Mutations in a minibinder designed against Tail protein X

The target was Tail protein X: MQVMAEQGDTLDAICYRYYGALAGALEAVLATNPHLAELGAILPTGTPVELPNQVEQATDTQMIQLWD

The starting binder was: SLEEEFEETLEEGLEFFSEDQRPEVKRKFRKQYKRWVKDLERFVKKYPKLAESAYRMLKYYIKDLRDEQKKIAKKLNQ

Predicted starting complex, target first:
């Protein structure tokens, strides 16, 4: 899934928007978009960001998994 | 500090839990917070230009904490 950075977007804001507070999401997106690490946090408007469909850890179940 | 924000948010969400559940809830969330911090410190070593993004991810975890406590309380009380 590809999205475009909006005005003033940071990479973490995009991660939070599409994944929520998902542990590992920021690193997973950087693995898919390695060139973004060198741009710093704020992305130019319209920068394409490829969002992986699967991230190793899912936010919706992260804290619940601690309660076996 | 973020640790203070975490502790305040944790304390607020304890209302979802019975008195006998609260010690374990505190212990598990505090352990998870330490894990979040450790993983984000490792991330910053790998991507130093994204240190602010790592800091904001921790703020997002804290922001959603009350909703996570509510979900867990619902599961435990069923």
């Amino acid at each position: 899934m590809q999205v475009m950075a909006e005005q003033g977007d940071t990479l973490d804001a995009i991660c939070y928007r599409y994944y929520g507070a998902l542990a590992g999401a920021l690193e997973a997106v950087l693995a898919t978009n390695p060139h973004l690490a060198e741009l710093g946090a704020i992305l130019p408007t319209g920068t394409p960001v490829e969002l992986p469909n699967q991230v190793e850890q899912a936010t919706d179940t992260q804290m619940i998994q601690l309660w076996d | 500090s973020l640790e203070e924000e975490f502790e305040e948010t944790l304390e607020e969400g304890l209302e979802f839990f019975s008195e006998d559940q609260r010690p374990e809830v505190k212990r598990k969330f505090r352990k998870q917070y330490k894990r979040w911090v450790k993983d984000l410190e490792r991330f910053v070593k790998k991507y130093p230009k994204l240190a602010e993004s790592a800091y904001r991810m921790l703020k997002y975890y804290i922001k959603d904490l009350r909703d996570e406590q509510k979900k867990i309380a619902k599961k435990l009380n069923q």

All structures and outcomes here came from computational prediction, and none was measured in an assay.

Step 1 changed binder Arg56 to Ser, Tyr60 to Glu and Lys71 to Glu. Arg56 had formed a salt bridge with target Asp12, Tyr60 had hydrogen-bonded to Asp12 and rested against Tyr16, and Lys71 had grazed target Ile64. The combination was predicted to be severely damaging, and the starting design remained the baseline. No reliable bound arrangement emerged. Removing two partners of Asp12 while adding negative charge nearby was a plausible cause.

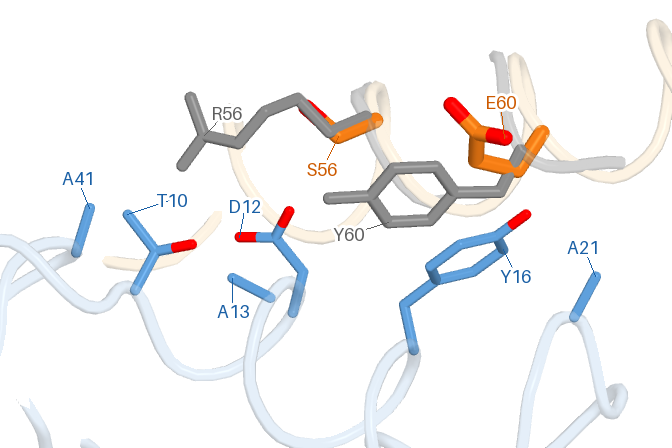
Binder Tyr60 to Glu and Arg56 to Ser near target Thr10, Asp12 and Tyr16, with old side chains gray, new ones orange and target residues blue. The close-ups each come from a single predicted structure, whose polar contacts are dashed; only those that persist from model to model count as bonds in the text.

Step 2 combined binder Val25 to Ala, Leu50 to Met and Tyr60 to Glu. On the target, Val25 had touched Trp67, Leu50 had met Leu30, Ala37 and Gly40, and Tyr60 had engaged Asp12 and Tyr16. These mutations were predicted to be damaging and were dropped. Ala25 kept its contact, Met50 lost Gly40, and Glu60 retained only Tyr16. Repulsion between Glu60 and target Asp12 may have contributed.

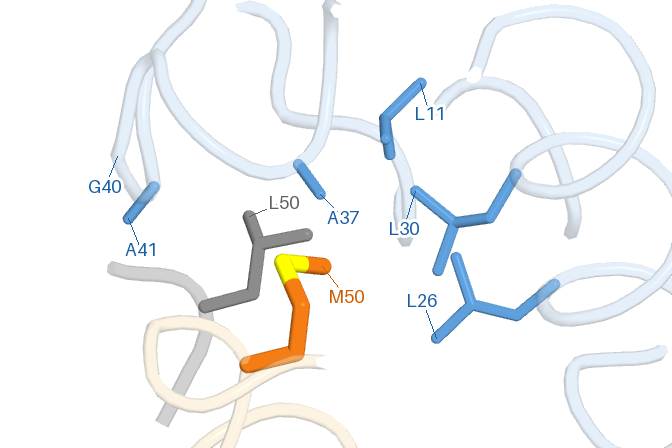
Binder Leu50 to Met beside target Leu30, Ala37 and Gly40.

In step 3, binder Gln32, which lay against target Met63 and Leu66, became Trp. This was predicted to be tolerated, with no real gain, so the baseline stood. The larger ring also reached target Ala23 and Gln62, but neighboring binder contacts shifted, perhaps offsetting the extra surface covered.

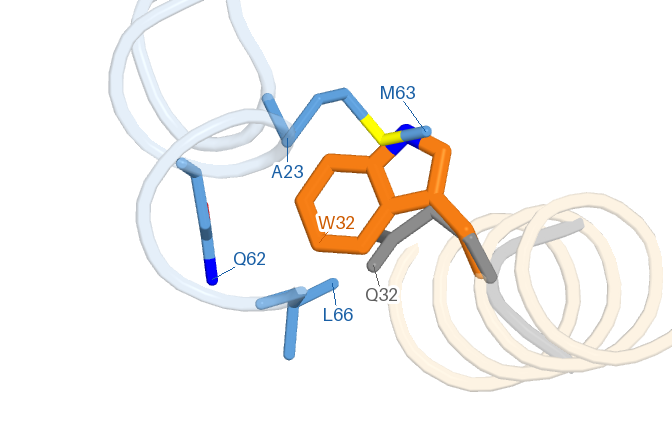
Binder Gln32 to Trp among target Ala23, Gln62, Met63 and Leu66.

Step 4 tested binder Asp64 to Ile. The aspartate had hydrogen-bonded to target Tyr16 and touched Ala21. The prediction was neutral, and the mutation was not kept. Ile64 contacted only Ala21, which suggested that the hydrogen bond was dispensable.

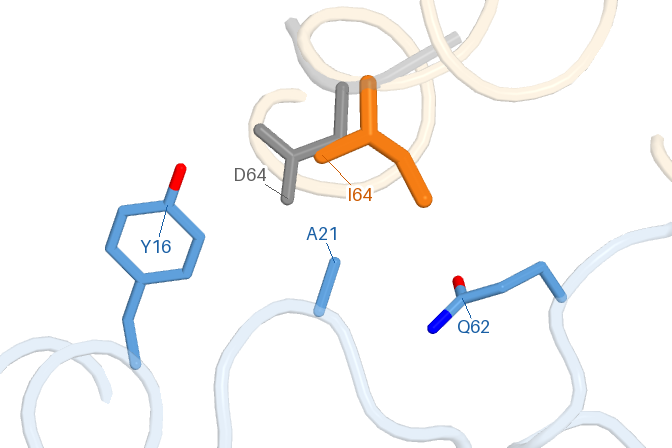
Binder Asp64 to Ile near target Tyr16 and Ala21.

Step 5 reversed a charge with binder Glu68 to Lys, at a position touching target Met63. Predicted to be tolerated, it left the baseline unchanged. The lysine kept Met63 and added a hydrogen bond to the backbone of target Ala21, while a few contacts elsewhere disappeared. Neither charge seemed to be preferred.

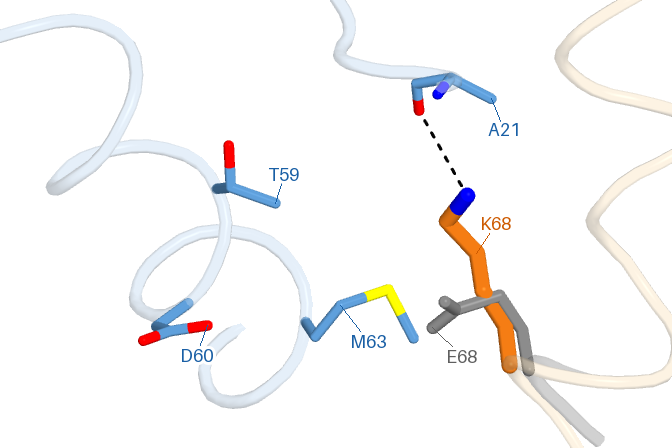
Binder Glu68 to Lys near target Ala21 and Met63.

Step 6 paired binder Phe29 to Tyr with Tyr61 to Glu. Phe29 had lain against target Met63 and Trp67, and Tyr61 against Ala21 and Ala23. The pair was predicted to be damaging and was discarded. Tyr29 lost Met63, whereas Glu61 kept both alanines and hydrogen-bonded to the Ala23 backbone. Both mutations added polarity against nonpolar groups, and either could have been responsible.

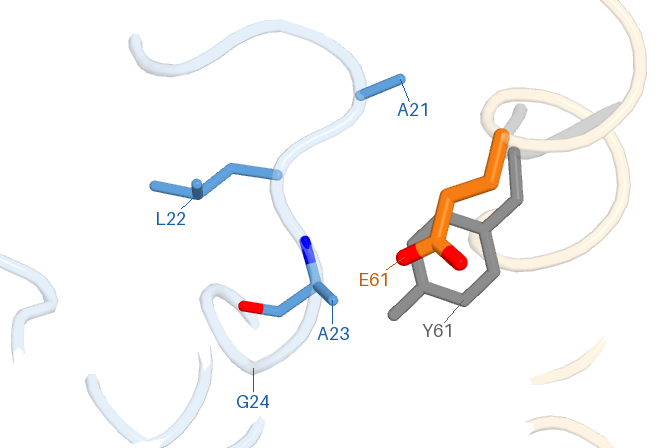
Binder Tyr61 to Glu beside target Ala21, Leu22 and Ala23.

Step 7 brought together binder Phe43 to Arg, Tyr61 to Leu and Lys71 to Glu. On the target, Phe43 had covered Leu26, Glu27 and Leu30, Tyr61 had touched Ala21 and Ala23, and Lys71 had brushed Ile64. The set was predicted to be tolerated without improvement and was not adopted. Arg43 traded the leucines for a salt bridge with Glu27 and a hydrogen bond to the Ala23 backbone, possibly an even exchange. Leu61 preserved the alanine contacts, and Glu71 stayed peripheral.

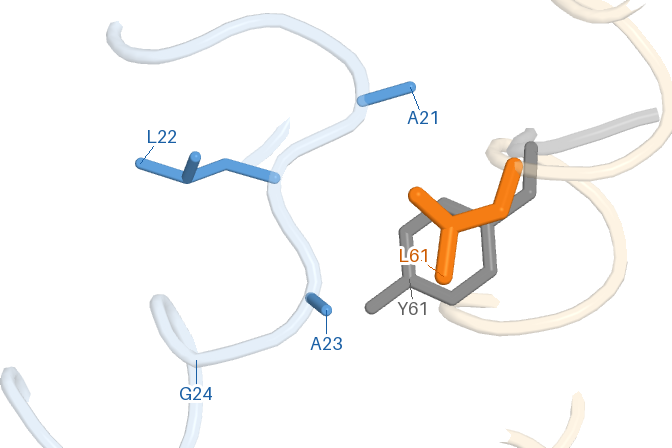
Binder Tyr61 to Leu beside target Ala21, Leu22 and Ala23.

Step 8 changed binder Glu24 to Phe, Leu50 to Asn and Tyr60 to Leu. Glu24 had only skimmed target Trp67, Leu50 had met Leu30, Ala37 and Gly40, and Tyr60 had engaged Asp12 and Tyr16. The predicted effect was damaging, so the baseline held. Phe24 gained nothing, Asn50 kept only Leu30, and Leu60 kept only Tyr16. The losses at binder positions 50 and 60 were likely causes, but could not be separated.

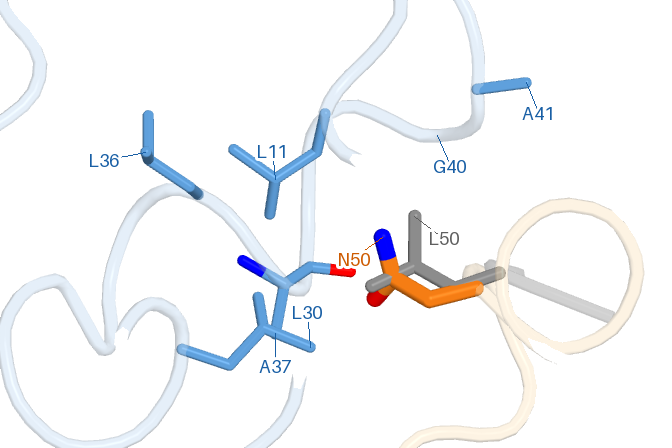
Binder Leu50 to Asn near target Leu30, Ala37 and Gly40.

In step 9, binder Trp36 to Ser accompanied Glu68 to Thr. Both original residues had touched target Met63. Together the mutations were predicted to be advantageous, and they entered the baseline. Thr68 still touched Met63, while Ser36 had no persistent partner. The contacts did not explain the gain, though smaller side chains may have let the binder's helices settle differently.

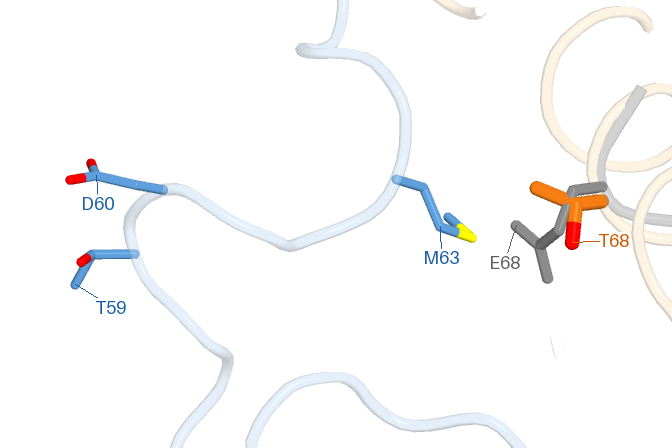
Binder Glu68 to Thr near target Thr59, Asp60 and Met63.

Step 10 tried binder Ser53 to Tyr. The serine had sat against target Asp12 and hydrogen-bonded to it. This mutation was predicted to be highly damaging and was rejected. The tyrosine touched target Thr10, Leu11, Asp12, Leu26 and Ala41 and bonded to the backbone of Gly40 and Ala41, but lost the Asp12 hydrogen bond. Despite its many contacts, the ring probably crowded a site suited to a small hydrogen-bond donor.

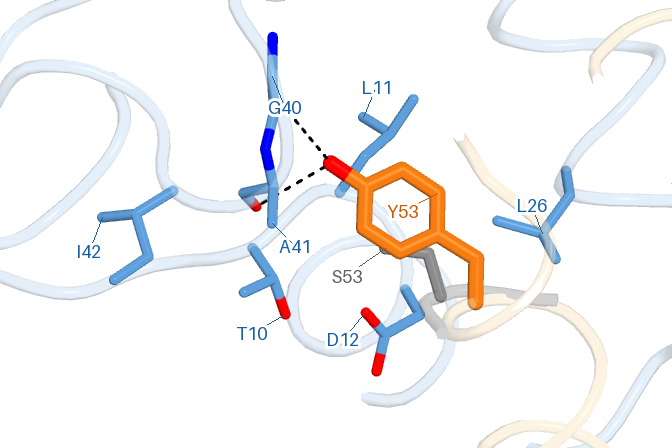
Binder Ser53 to Tyr among target Leu11, Asp12, Leu26, Gly40 and Ala41.

Step 11 changed binder Glu24 to Lys, Val25 to Ala and Ile72 to Val. In the baseline, Val25 and Ile72 had rested on target Trp67, with Glu24 just reaching it. The trio was predicted to be advantageous, and all three were carried forward. Lys24 lay against Trp67 and hydrogen-bonded to its backbone, Ala25 made only light contact, and Val72 met target Asp60, Met63, Ile64 and Trp67. Binder Phe17 also reached Trp67. A positive charge may have suited the target's acidic end, and the smaller residues may have allowed a closer fit, but no mutation was tested alone.

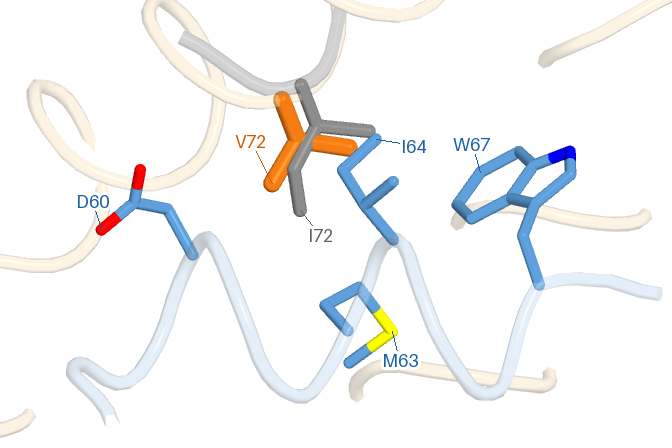
Binder Ile72 to Val among target Asp60, Met63, Ile64 and Trp67.

Step 12 combined binder Phe29 to Met with Ser53 to Gly. Phe29 had touched target Met63, and Ser53 had hydrogen-bonded to Asp12. The result was predicted to be damaging, and neither mutation was retained. Met29 kept its contact, but Gly53 only grazed Asp12 and Leu26. The missing hydroxyl again suggested a role for that hydrogen bond, although glycine's tendency to loosen helices, or the loss of the Phe29 ring, could also have mattered.

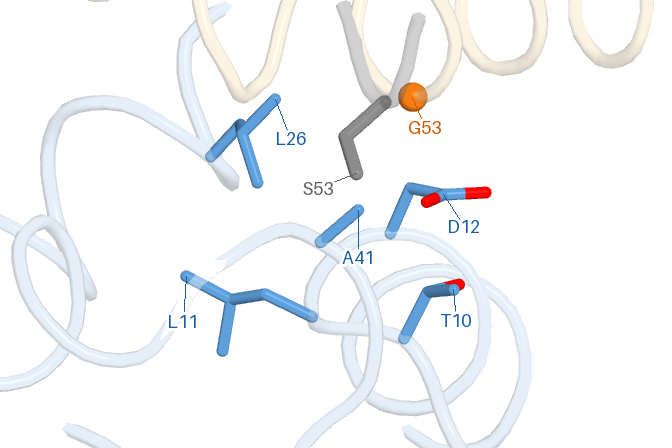
Binder Ser53 to Gly near target Asp12 and Leu26.

Step 13 made the single mutation Leu50 to Tyr in a binder loop, where the leucine by then touched only target Leu30. It was predicted to be advantageous and became part of the baseline. The tyrosine contacted target Leu11, Leu30, Leu36, Ala37, Gly40 and Ala41, and hydrogen-bonded to the backbone of Leu36 and Gly40. It appeared to fill a nonpolar pocket that leucine had left partly empty, while also satisfying polar backbone groups.

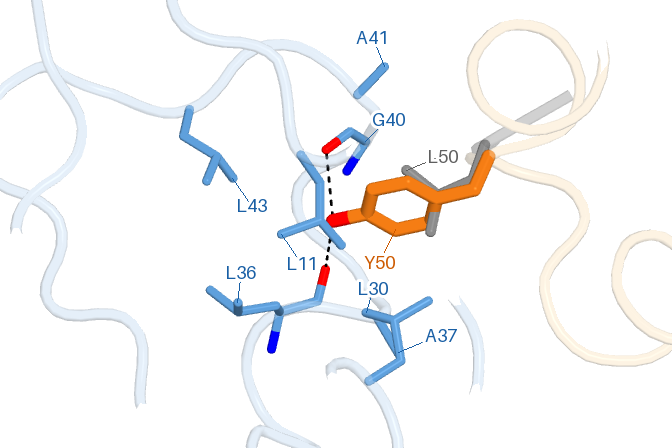
Binder Leu50 to Tyr among target Leu11, Leu30, Leu36, Ala37, Gly40 and Ala41.

Step 14 changed binder Ser36 to Gly, Leu40 to Met and Lys49 to Leu. Ser36 had brushed target Ala23 and Leu40 had rested on it, while Lys49 had touched target Glu38 and Gly40 and bonded to the Glu38 backbone. The mutations were predicted to be damaging and were set aside. Gly36 and Met40 made no lasting contacts, and Leu49 stayed in place without the hydrogen bond. Those losses, or a glycine within a helix, could have accounted for the decline.

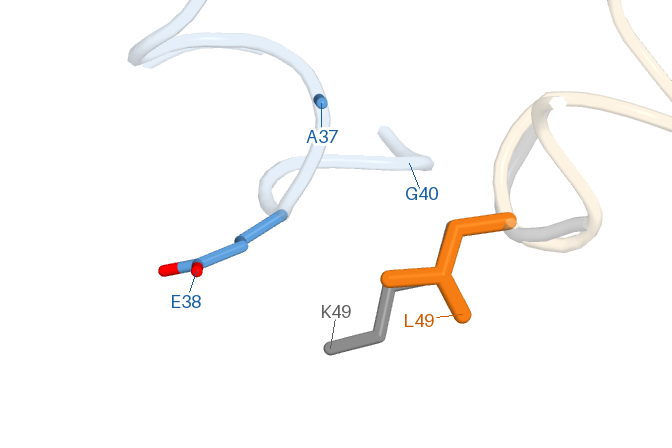
Binder Lys49 to Leu beside target Ala37, Glu38 and Gly40.

Step 15 tested binder Tyr60 to Glu alone. The tyrosine had hydrogen-bonded to target Asp12 and lain against Asp12, Tyr16 and Ala21. A strongly damaging effect was predicted, and Tyr60 stayed. Glutamate kept only Tyr16, and several contacts elsewhere were lost. It removed the ring and probably repelled Asp12, consistent with the earlier combinations containing it.

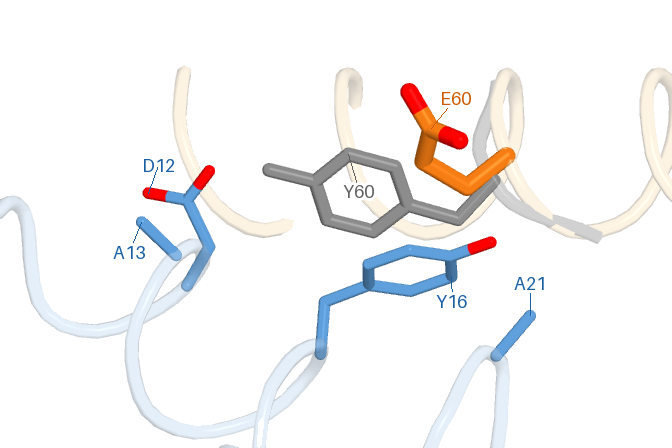
Binder Tyr60 to Glu near target Asp12, Tyr16 and Ala21.

Step 16 changed binder Tyr60 to Arg, replacing the same partner of target Asp12, Tyr16 and Ala21. This too was predicted to be severely damaging, leaving the baseline intact. Arginine formed a salt bridge with Asp12, bonded to its backbone and touched Tyr16, but lost Ala21. Since even a complementary charge could not substitute, the site seemed to need tyrosine's flat ring together with its hydroxyl.

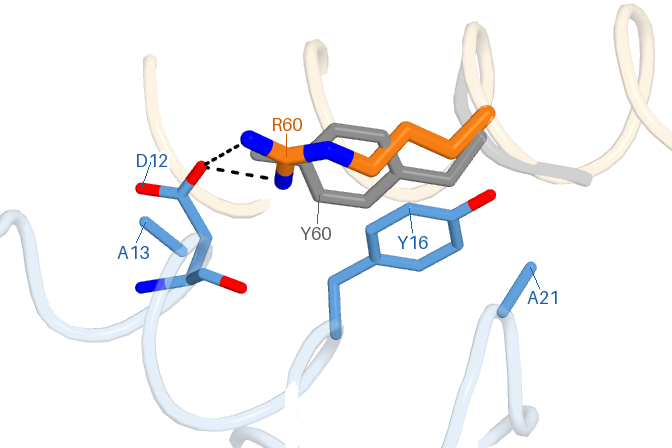
Binder Tyr60 to Arg near target Asp12, Tyr16 and Ala21.

The best design was the baseline from step 13, carrying Glu24 to Lys, Val25 to Ala, Trp36 to Ser, Leu50 to Tyr, Glu68 to Thr and Ile72 to Val. It was predicted to be far better than the start, with a confidently modelled interface.

Its sequence was: SLEEEFEETLEEGLEFFSEDQRPKAKRKFRKQYKRSVKDLERFVKKYPKYAESAYRMLKYYIKDLRDTQKKVAKKLNQ

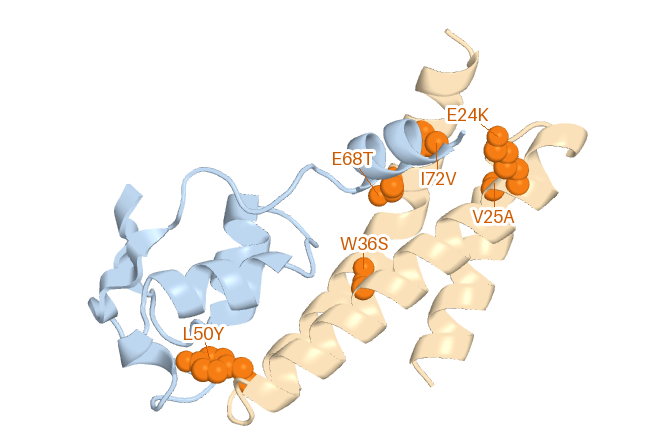
The whole final complex, with the target pale blue, the binder pale orange and side chains that differ from the start as orange spheres.

Overall, the predictions favored tyrosine at two binder positions: 50, in the pocket lined by target Leu11, Leu30 and Leu36, and 60, against target Asp12 and Tyr16. They favored a small hydrogen-bond donor at binder position 53, with Ser53 joining Arg56 and Tyr60 around target Asp12. Around target Met63 and Trp67, they favored binder Lys24 with compact Ala25 and Val72, and Ser36 with Thr68, though only as groups. Binder Phe29 and Lys49 looked worth keeping, on evidence from combined mutations, while positions 32, 43 and 64 accepted different chemistry without gain. The clearest things to avoid were a bulky ring at binder position 53 and either charge in place of Tyr60, even when the substitute offered extra contacts or a salt bridge.